The target was translation initiation factor IF-3 from Mycoplasmatota.

Target sequence: MKRRLINDEINDEEMLVIDETGQKLGVLSKSDAIEKAYDKELDLVLIVPSQNNNPAICKIADYGKMLYEGKSRERESHKKQNVIKVKEIKVRPQVGENDLKWMAKNAITWLENNNQVKFKIKAFGRIGFKPEIINETYNKFLGLIGDIGKVQTPLKKITPVLYEATIVKNK

Starting minibinder sequence: PTLLDVQEEIVMNPRDPAKVARTLRRAIAEPSLLPNMRAIAELARDELGGRTDDELQRVIDEMMRLAREYERAVANQ

Here is the predicted structure of the unmutated complex.
């Protein structure tokens, strides 16, 4: 969130003014610009400082509202830009091959949309002690994903009955 | 376009990322604006914020790349 100069804090004596509706009012003196903002119970806000013979650009707006909306948009923008959705696929070691192909197809779509995929194998009882079956299922899934995915975290035992790997988009 | 023209269009159109993207593409094509490309990109980012779509973001990113190249060239003189 960027603090801006407003009203009498602005040092420029003339500025290009854009009103609260987004319309250009033209170049006004500082006193005239402040008066127009005051008449609407708004602020004169410096957006672009003067430079190279160009006038400053100011906006008539509610500065308090701009700060509040700026913080909300910044939080939402960071949320959108930085949100990596985590999609989960949970299987048993004896999952059918057609079911695994379908899950891999979904995973490919999720990876193409820049989501993470957590591949979980839930292995109860005796199968939990047969790593060759667990690894076989994992490797089948990776093979079905192909070059679309890259292993971020290799398959490992998270609980006595749960194995998990994390796969992200390759490049 | 002049620097002022570009800045005006960004400030006047904070809810129209497509129009701002077109404005920035024209600015990228203008050699005289090269020294100001960082400022233009930052203004567009600040004014549109979360309303920035994928196309505008790509144009902003290209403009920032050109700005960095220019700034490096100037620093090496």
């Amino acid at each position: 969130m960027k603090r801006r100069l407003i009203n009498d804090e602005i040092n420029d004596e003339e500025m290009l003014v854009i009103d609260e509706t987004g319309q250009k009012l033209g170049v006004l003196s500082k006193s005239d610009a402040i008066e127009k903002a005051y008449d609407k119970e708004l602020d004169l806000v410096l957006i672009v400082p003067s430079q190279n013979n160009n006038p400053a650009i100011c906006k008539i707006a509610d500065y308090g509202k701009m700060l509040y909306e700026g913080k909300s948009r910044e939080r939402e923008s960071h949320k959108k830009q930085n949100v990596i959705k985590v999609k989960e696929i949970k299987v048993r070691p004896q999952v059918g091959e057609n079911d695994l192909k379908w899950m891999a197809k979904n995973a490919i779509t999720w990876l193409e949309n820049n989501n993470q995929v957590k591949f979980k194998i839930k292995a109860f009882g005796r199968i939990g002690f047969k790593p060759e079956i667990i690894n076989e299922t994992y490797n089948k899934f990776l093979g079905l994903i192909g070059d679309i995915g890259k292993v971020q975290t290799p398959l490992k035992k998270i609980t006595p009955v749960l194995y998990e790997a994390t796969i992200v988009k390759n490049k | 376009p002049t620097l002022l023209d570009v800045q005006e269009e960004i400030v006047m159109n904070p809810r129209d990322p497509a129009k701002v993207a077109r404005t920035l593409r024209r600015a990228i094509a203008e050699p005289s604006l090269l020294p100001n490309m960082r400022a233009i990109a930052e203004l567009a980012r600040d004014e549109l914020g979360g309303r920035t779509d994928d196309e505008l973001q790509r144009v902003i990113d290209e403009m920032m790349r050109l700005a960095r190249e220019y700034e490096r060239a100037v620093a090496n003189q």

All structures and binding effects described here were computed, not measured.

The first design combined E8M, P14D and D46E, and was a stronger predicted hit than the starting binder. In the binder's first helix, E8 had touched target L16 and formed a salt bridge with target K24. M8 gave up the charge pair and lay against target L16, I18, K24 and I57. In the following loop, D14 made a salt bridge with target K59, where proline had made no lasting contact. In helix 3, D46 had only grazed target K2 and R4, whereas the longer E46 paired with R4. Any of these replacements could have contributed, and all three entered the parent sequence, the best design so far.

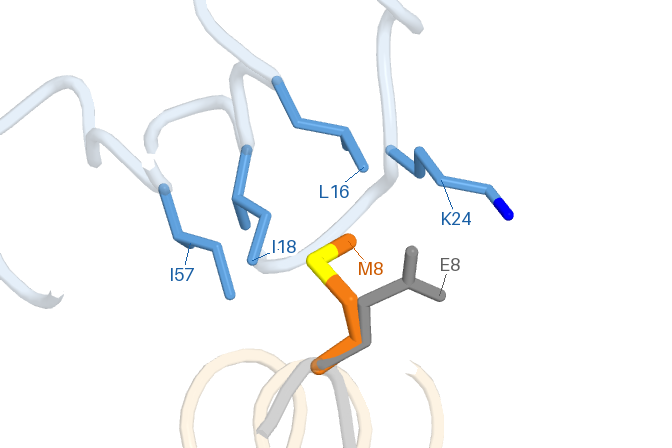
E8M, with the old side chain in gray, the new one in orange, and target L16, I18, K24 and I57 in blue. Dashes in these pictures mark polar contacts in a single prediction; the text goes by what most predictions agree on, which may be fewer bonds.

Applied to this parent, E47Q was predicted to benefit binding. E47, in helix 3, had formed salt bridges with target R4 and K59 and rested against target I47. The neutral glutamine only brushed target R4, I47 and R73, and binder Q7 lost its contact with target V48. These thinner contacts did not explain the gain. Q47 was carried forward.

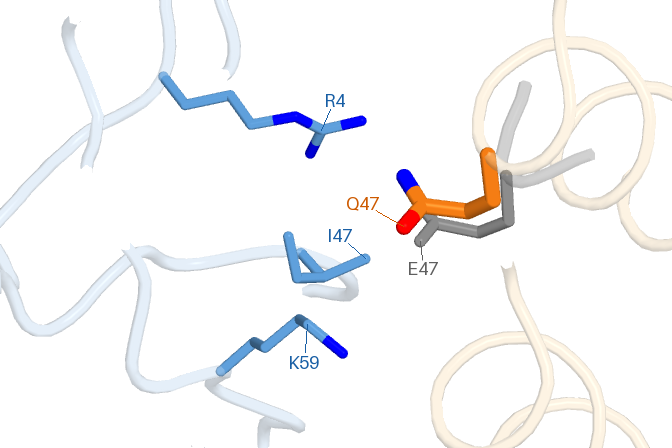
E47Q beside target R4, I47 and K59.

The computed outcome of D14E with E46Q was a greatly destabilized complex. In the parent, D14 and E46 had paired with target K59 and R4, respectively, but the variant could not be placed reliably on the target. Lengthening one acid, neutralizing the other, or both might have been responsible. Neither replacement was kept.

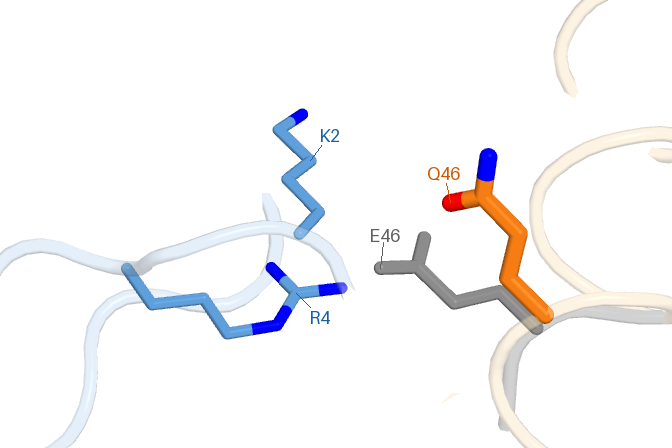
E46Q near target K2 and R4, with the variant laid onto the parent's pose.

The R51K variant was modelled to bind about as strongly as the parent sequence. This binder loop position lay near target R73, and lysine preserved the same proximity of positive charges that arginine had, which probably explained the lack of change. R51 stayed.

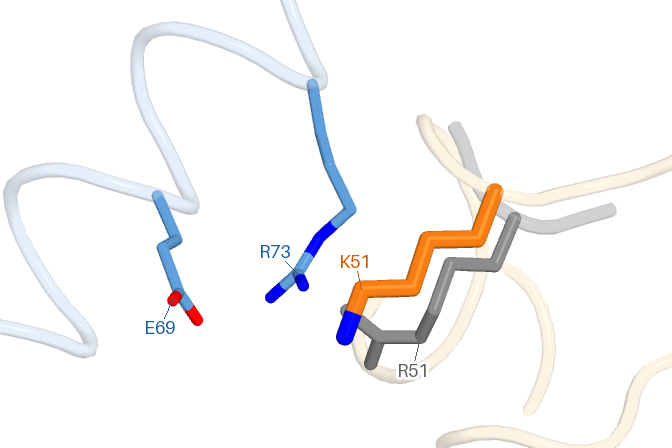
R51K beside target E69 and R73.

Introducing D14G lowered predicted binding. With no side chain, glycine lost the loop's salt bridge to target K59 and made no persistent contact in its place. This suggested that the charge pair mattered, although added loop flexibility could also have played a part. The parent kept D14.

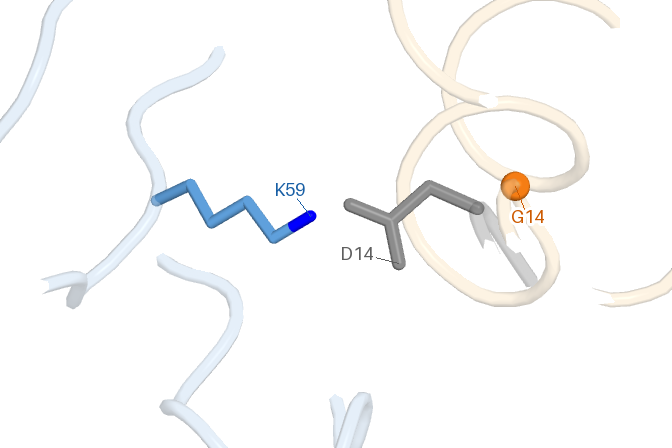
D14G beside target K59.

The binder with L4N was a far weaker predicted hit than the parent. L4, in helix 1, had nestled against target L16, N54, P55 and I57, and asparagine retained only the N54 contact. Binder M8 also lost touch with target I18 and I57, although binder Q7 regained target V48. A polar amide seemed poorly suited to this largely hydrophobic patch, and the replacement was dropped.

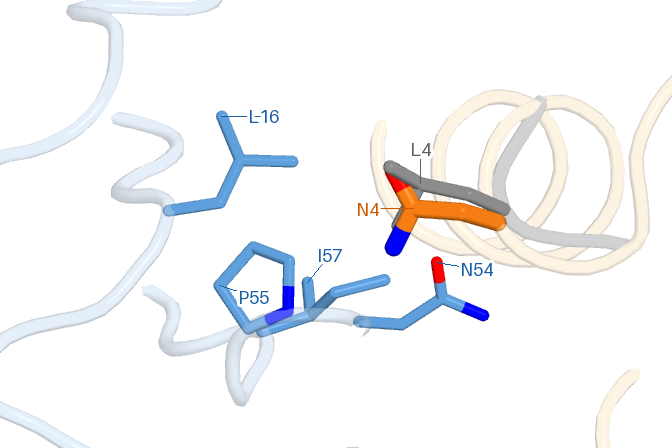
L4N among target L16, N54, P55 and I57.

Applied to helix 3, L43V was predicted to be detrimental. Both side chains contacted target V48, and in the variant binder Q47 even gained a hydrogen bond to target R4 and a contact with target I47. The contacts alone therefore did not account for the loss, though the shorter, branched valine may have fitted less snugly or supported the helix less well. L43 was retained.

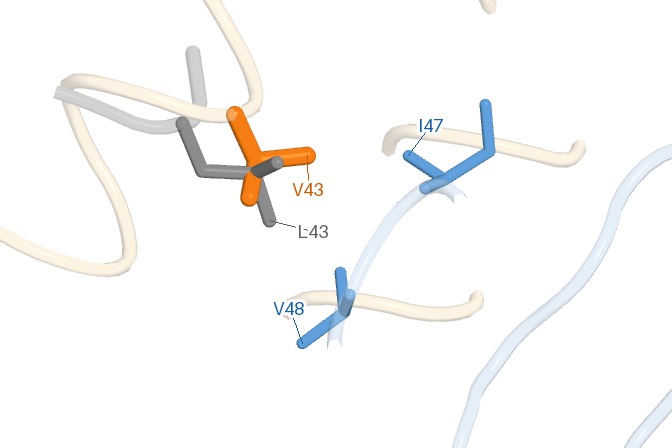
L43V beside target I47 and V48.

The modelled outcome of D14Q was a less stable complex. Glutamine still reached target K59, but through a hydrogen bond instead of a salt bridge. Elsewhere, binder Q47 also hydrogen-bonded to K59, binder Q7 met target V48, and binder L4 lost target P55. Neutral partners apparently could not stand in for the aspartate's charge, so the parent was unchanged.

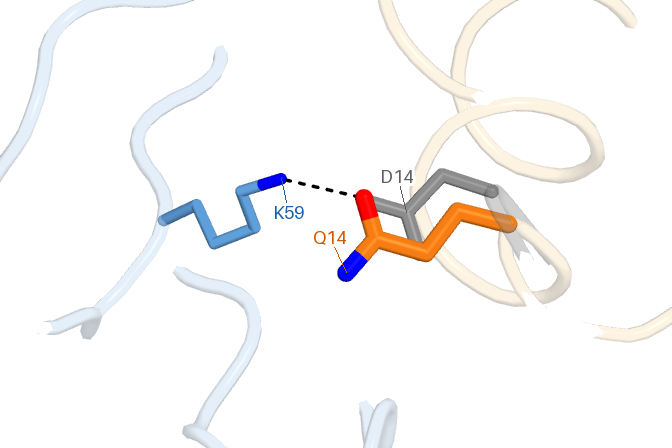
D14Q beside target K59.

The D14L variant was predicted to bind far less strongly than the parent. Leucine resembles aspartate in shape but has no charge, and it made only glancing contact with target K59. It offered the lysine neither a salt bridge nor a side-chain hydrogen bond, and its nonpolar bulk may have added a cost that glycine had avoided. D14 again stayed.

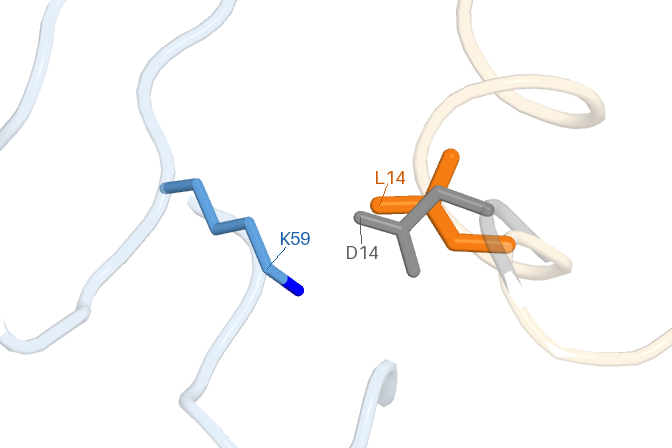
D14L beside target K59.

Introducing M8A, D14P and Q57E together left predicted binding roughly intact. A8 only skimmed target L16, I18 and I57, where methionine had made full contact, and P14 gave up the salt bridge to target K59. Binder position 57, in helix 4, had no sustained contact before or after. Because other replacements of D14 had been costly, either proline was better tolerated in this loop or another replacement compensated. The design was not adopted.

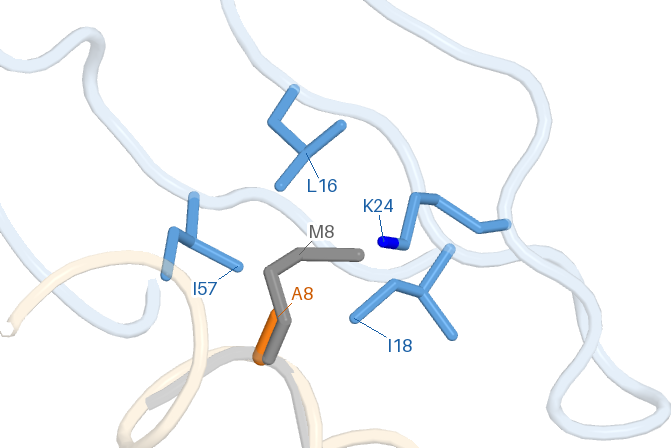
M8A near target L16, I18, K24 and I57, with the parent binder laid onto the new pose.

The binder with A39Q and T52I was a stronger predicted hit than the parent. In helix 3, A39 had made no lasting contact, while the longer Q39 hydrogen-bonded to target Q51. Binder loop position 52 did not engage the target with either side chain. Meanwhile, binder Q7 gained contact with target V48, and binder Q47 hydrogen-bonded to target R4 and leaned on target I47. The new Q39 bond was a plausible contributor, but its effect was not separated from that of T52I. Both joined the parent sequence.

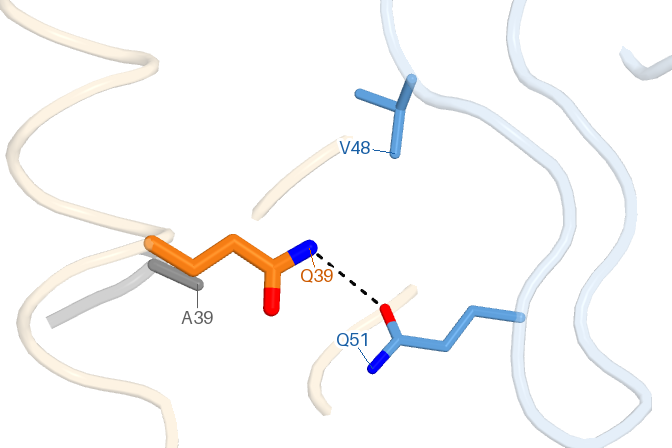
A39Q beside target V48 and Q51.

Applied to this new parent, V11Y was predicted to be severely detrimental. V11, in helix 1, had sat against target I18, I47 and K59, and with tyrosine there no dependable binding arrangement emerged. The aromatic ring was probably too large for a space that accommodated valine. V11 was kept.

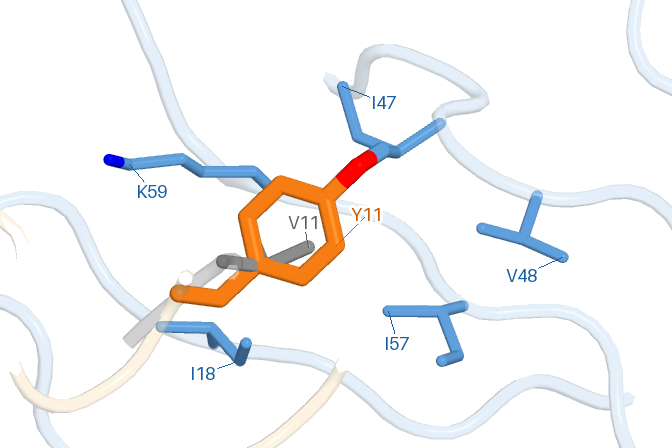
V11Y among target I18, I47, V48, I57 and K59.

The computed outcome of M8A on its own was a more stable complex. Methionine had lain across target L16, I18, K24 and I57, whereas alanine only just reached L16, I18 and I57, so the contacts offered no direct explanation. Alanine favors helices and has no flexible side chain to immobilize, which may have outweighed the lost packing. The result also suggested that M8A could have offset a cost of D14P in the earlier combination. A8 was carried forward.

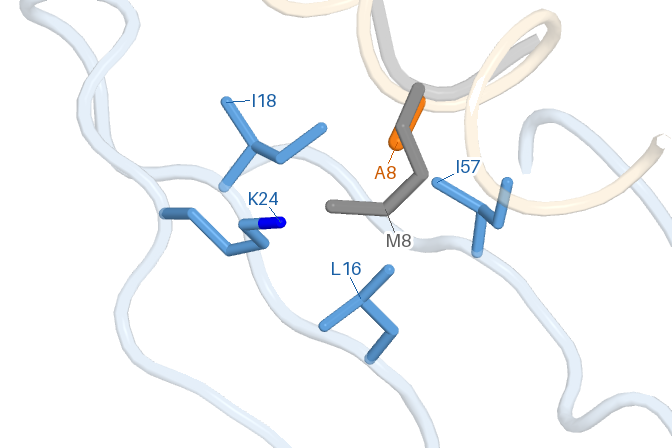
M8A beside target L16, I18, K24 and I57.

The R15H variant was expected to bind about as strongly as the parent. R15, in the binder loop after helix 1, had formed a salt bridge with target E69, and histidine made no consistent contact. That bridge evidently contributed little, perhaps because water competed well for the two charges. The parent retained R15.

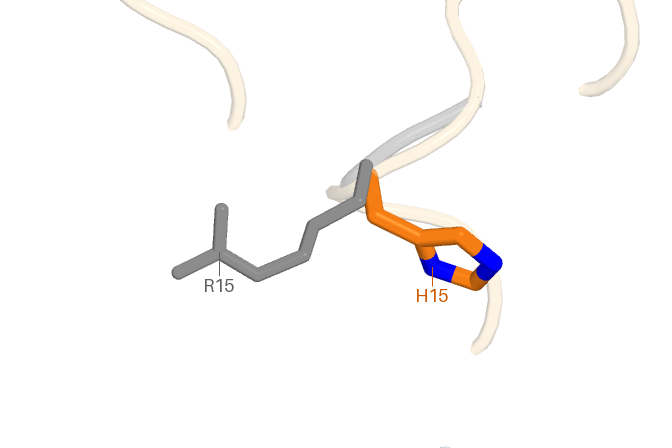
R15H, with the parent binder laid onto the new pose and no target residue near enough to be drawn.

Introducing A8L with V11G sharply lowered predicted binding. L8 restored contact with target L16, I18, K24 and I57, and binder E46 added packing against target R4. However, G11 lost valine's packing against target I18, I47, I57 and K59, making only a backbone hydrogen bond to K59. Glycine could have left a hydrophobic gap and loosened helix 1, and renewed bulk at position 8 could also have hurt. The two effects were not separated, and neither replacement was kept.

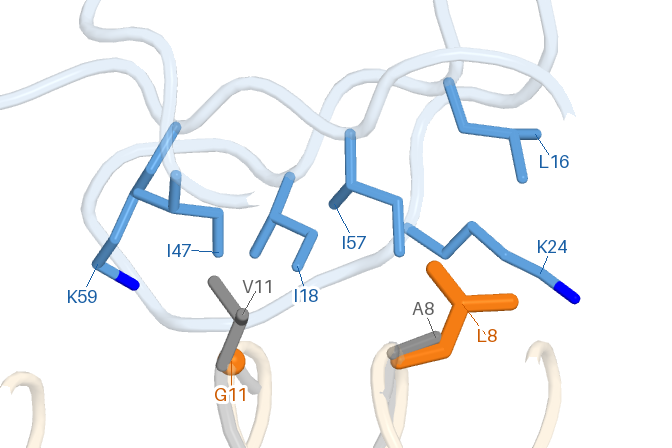
V11G and A8L among target L16, I18, K24, I47, I57 and K59.

The best design overall differed from the start by E8A, P14D, A39Q, D46E, E47Q and T52I. It was predicted to bind far better than the starting binder, and its interface was modelled with confidence.

Final sequence: PTLLDVQAEIVMNDRDPAKVARTLRRAIAEPSLLPNMRQIAELAREQLGGRIDDELQRVIDEMMRLAREYERAVANQ

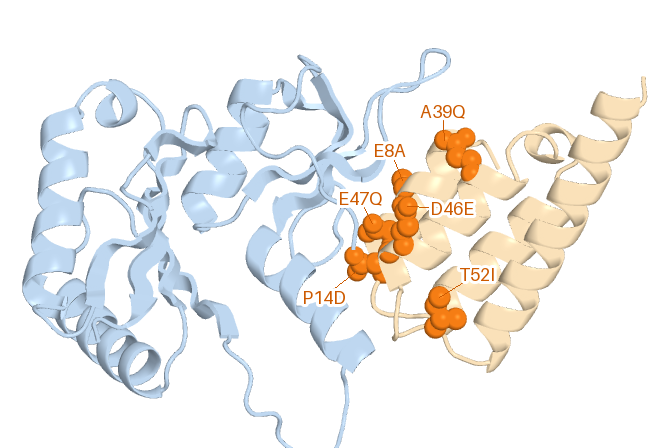
The whole final complex, with the target in pale blue, the binder in pale orange, and side chains that differ from the start as orange spheres.

Taken together, the predictions favored a binder whose first helix covered the target's hydrophobic strand surface with closely fitted nonpolar side chains. Binder L4 met target P55 and I57, and the compact V11 met target I18, I47, I57 and K59. Binder M12 lay against target I18, G22 and K24, although it was never varied. At binder position 8, alanine was preferred to methionine despite touching less, and at position 43, leucine was preferred to valine against target V48.

Around that patch, the clearest predicted preference was for aspartate at binder position 14, facing target K59. Neutral glutamine was favored over glutamate at binder position 47. Binder E46 opposite target R4 and binder Q39 opposite target Q51 were supported only as parts of combined replacements, while binder positions 15 and 51 tolerated the changes tried. The predictions argued against a polar residue such as asparagine at position 4, a large ring at 11, glycine at 11 together with leucine at 8, the pairing of D14E with E46Q, and trading the charge of D14 for glycine, glutamine or especially leucine.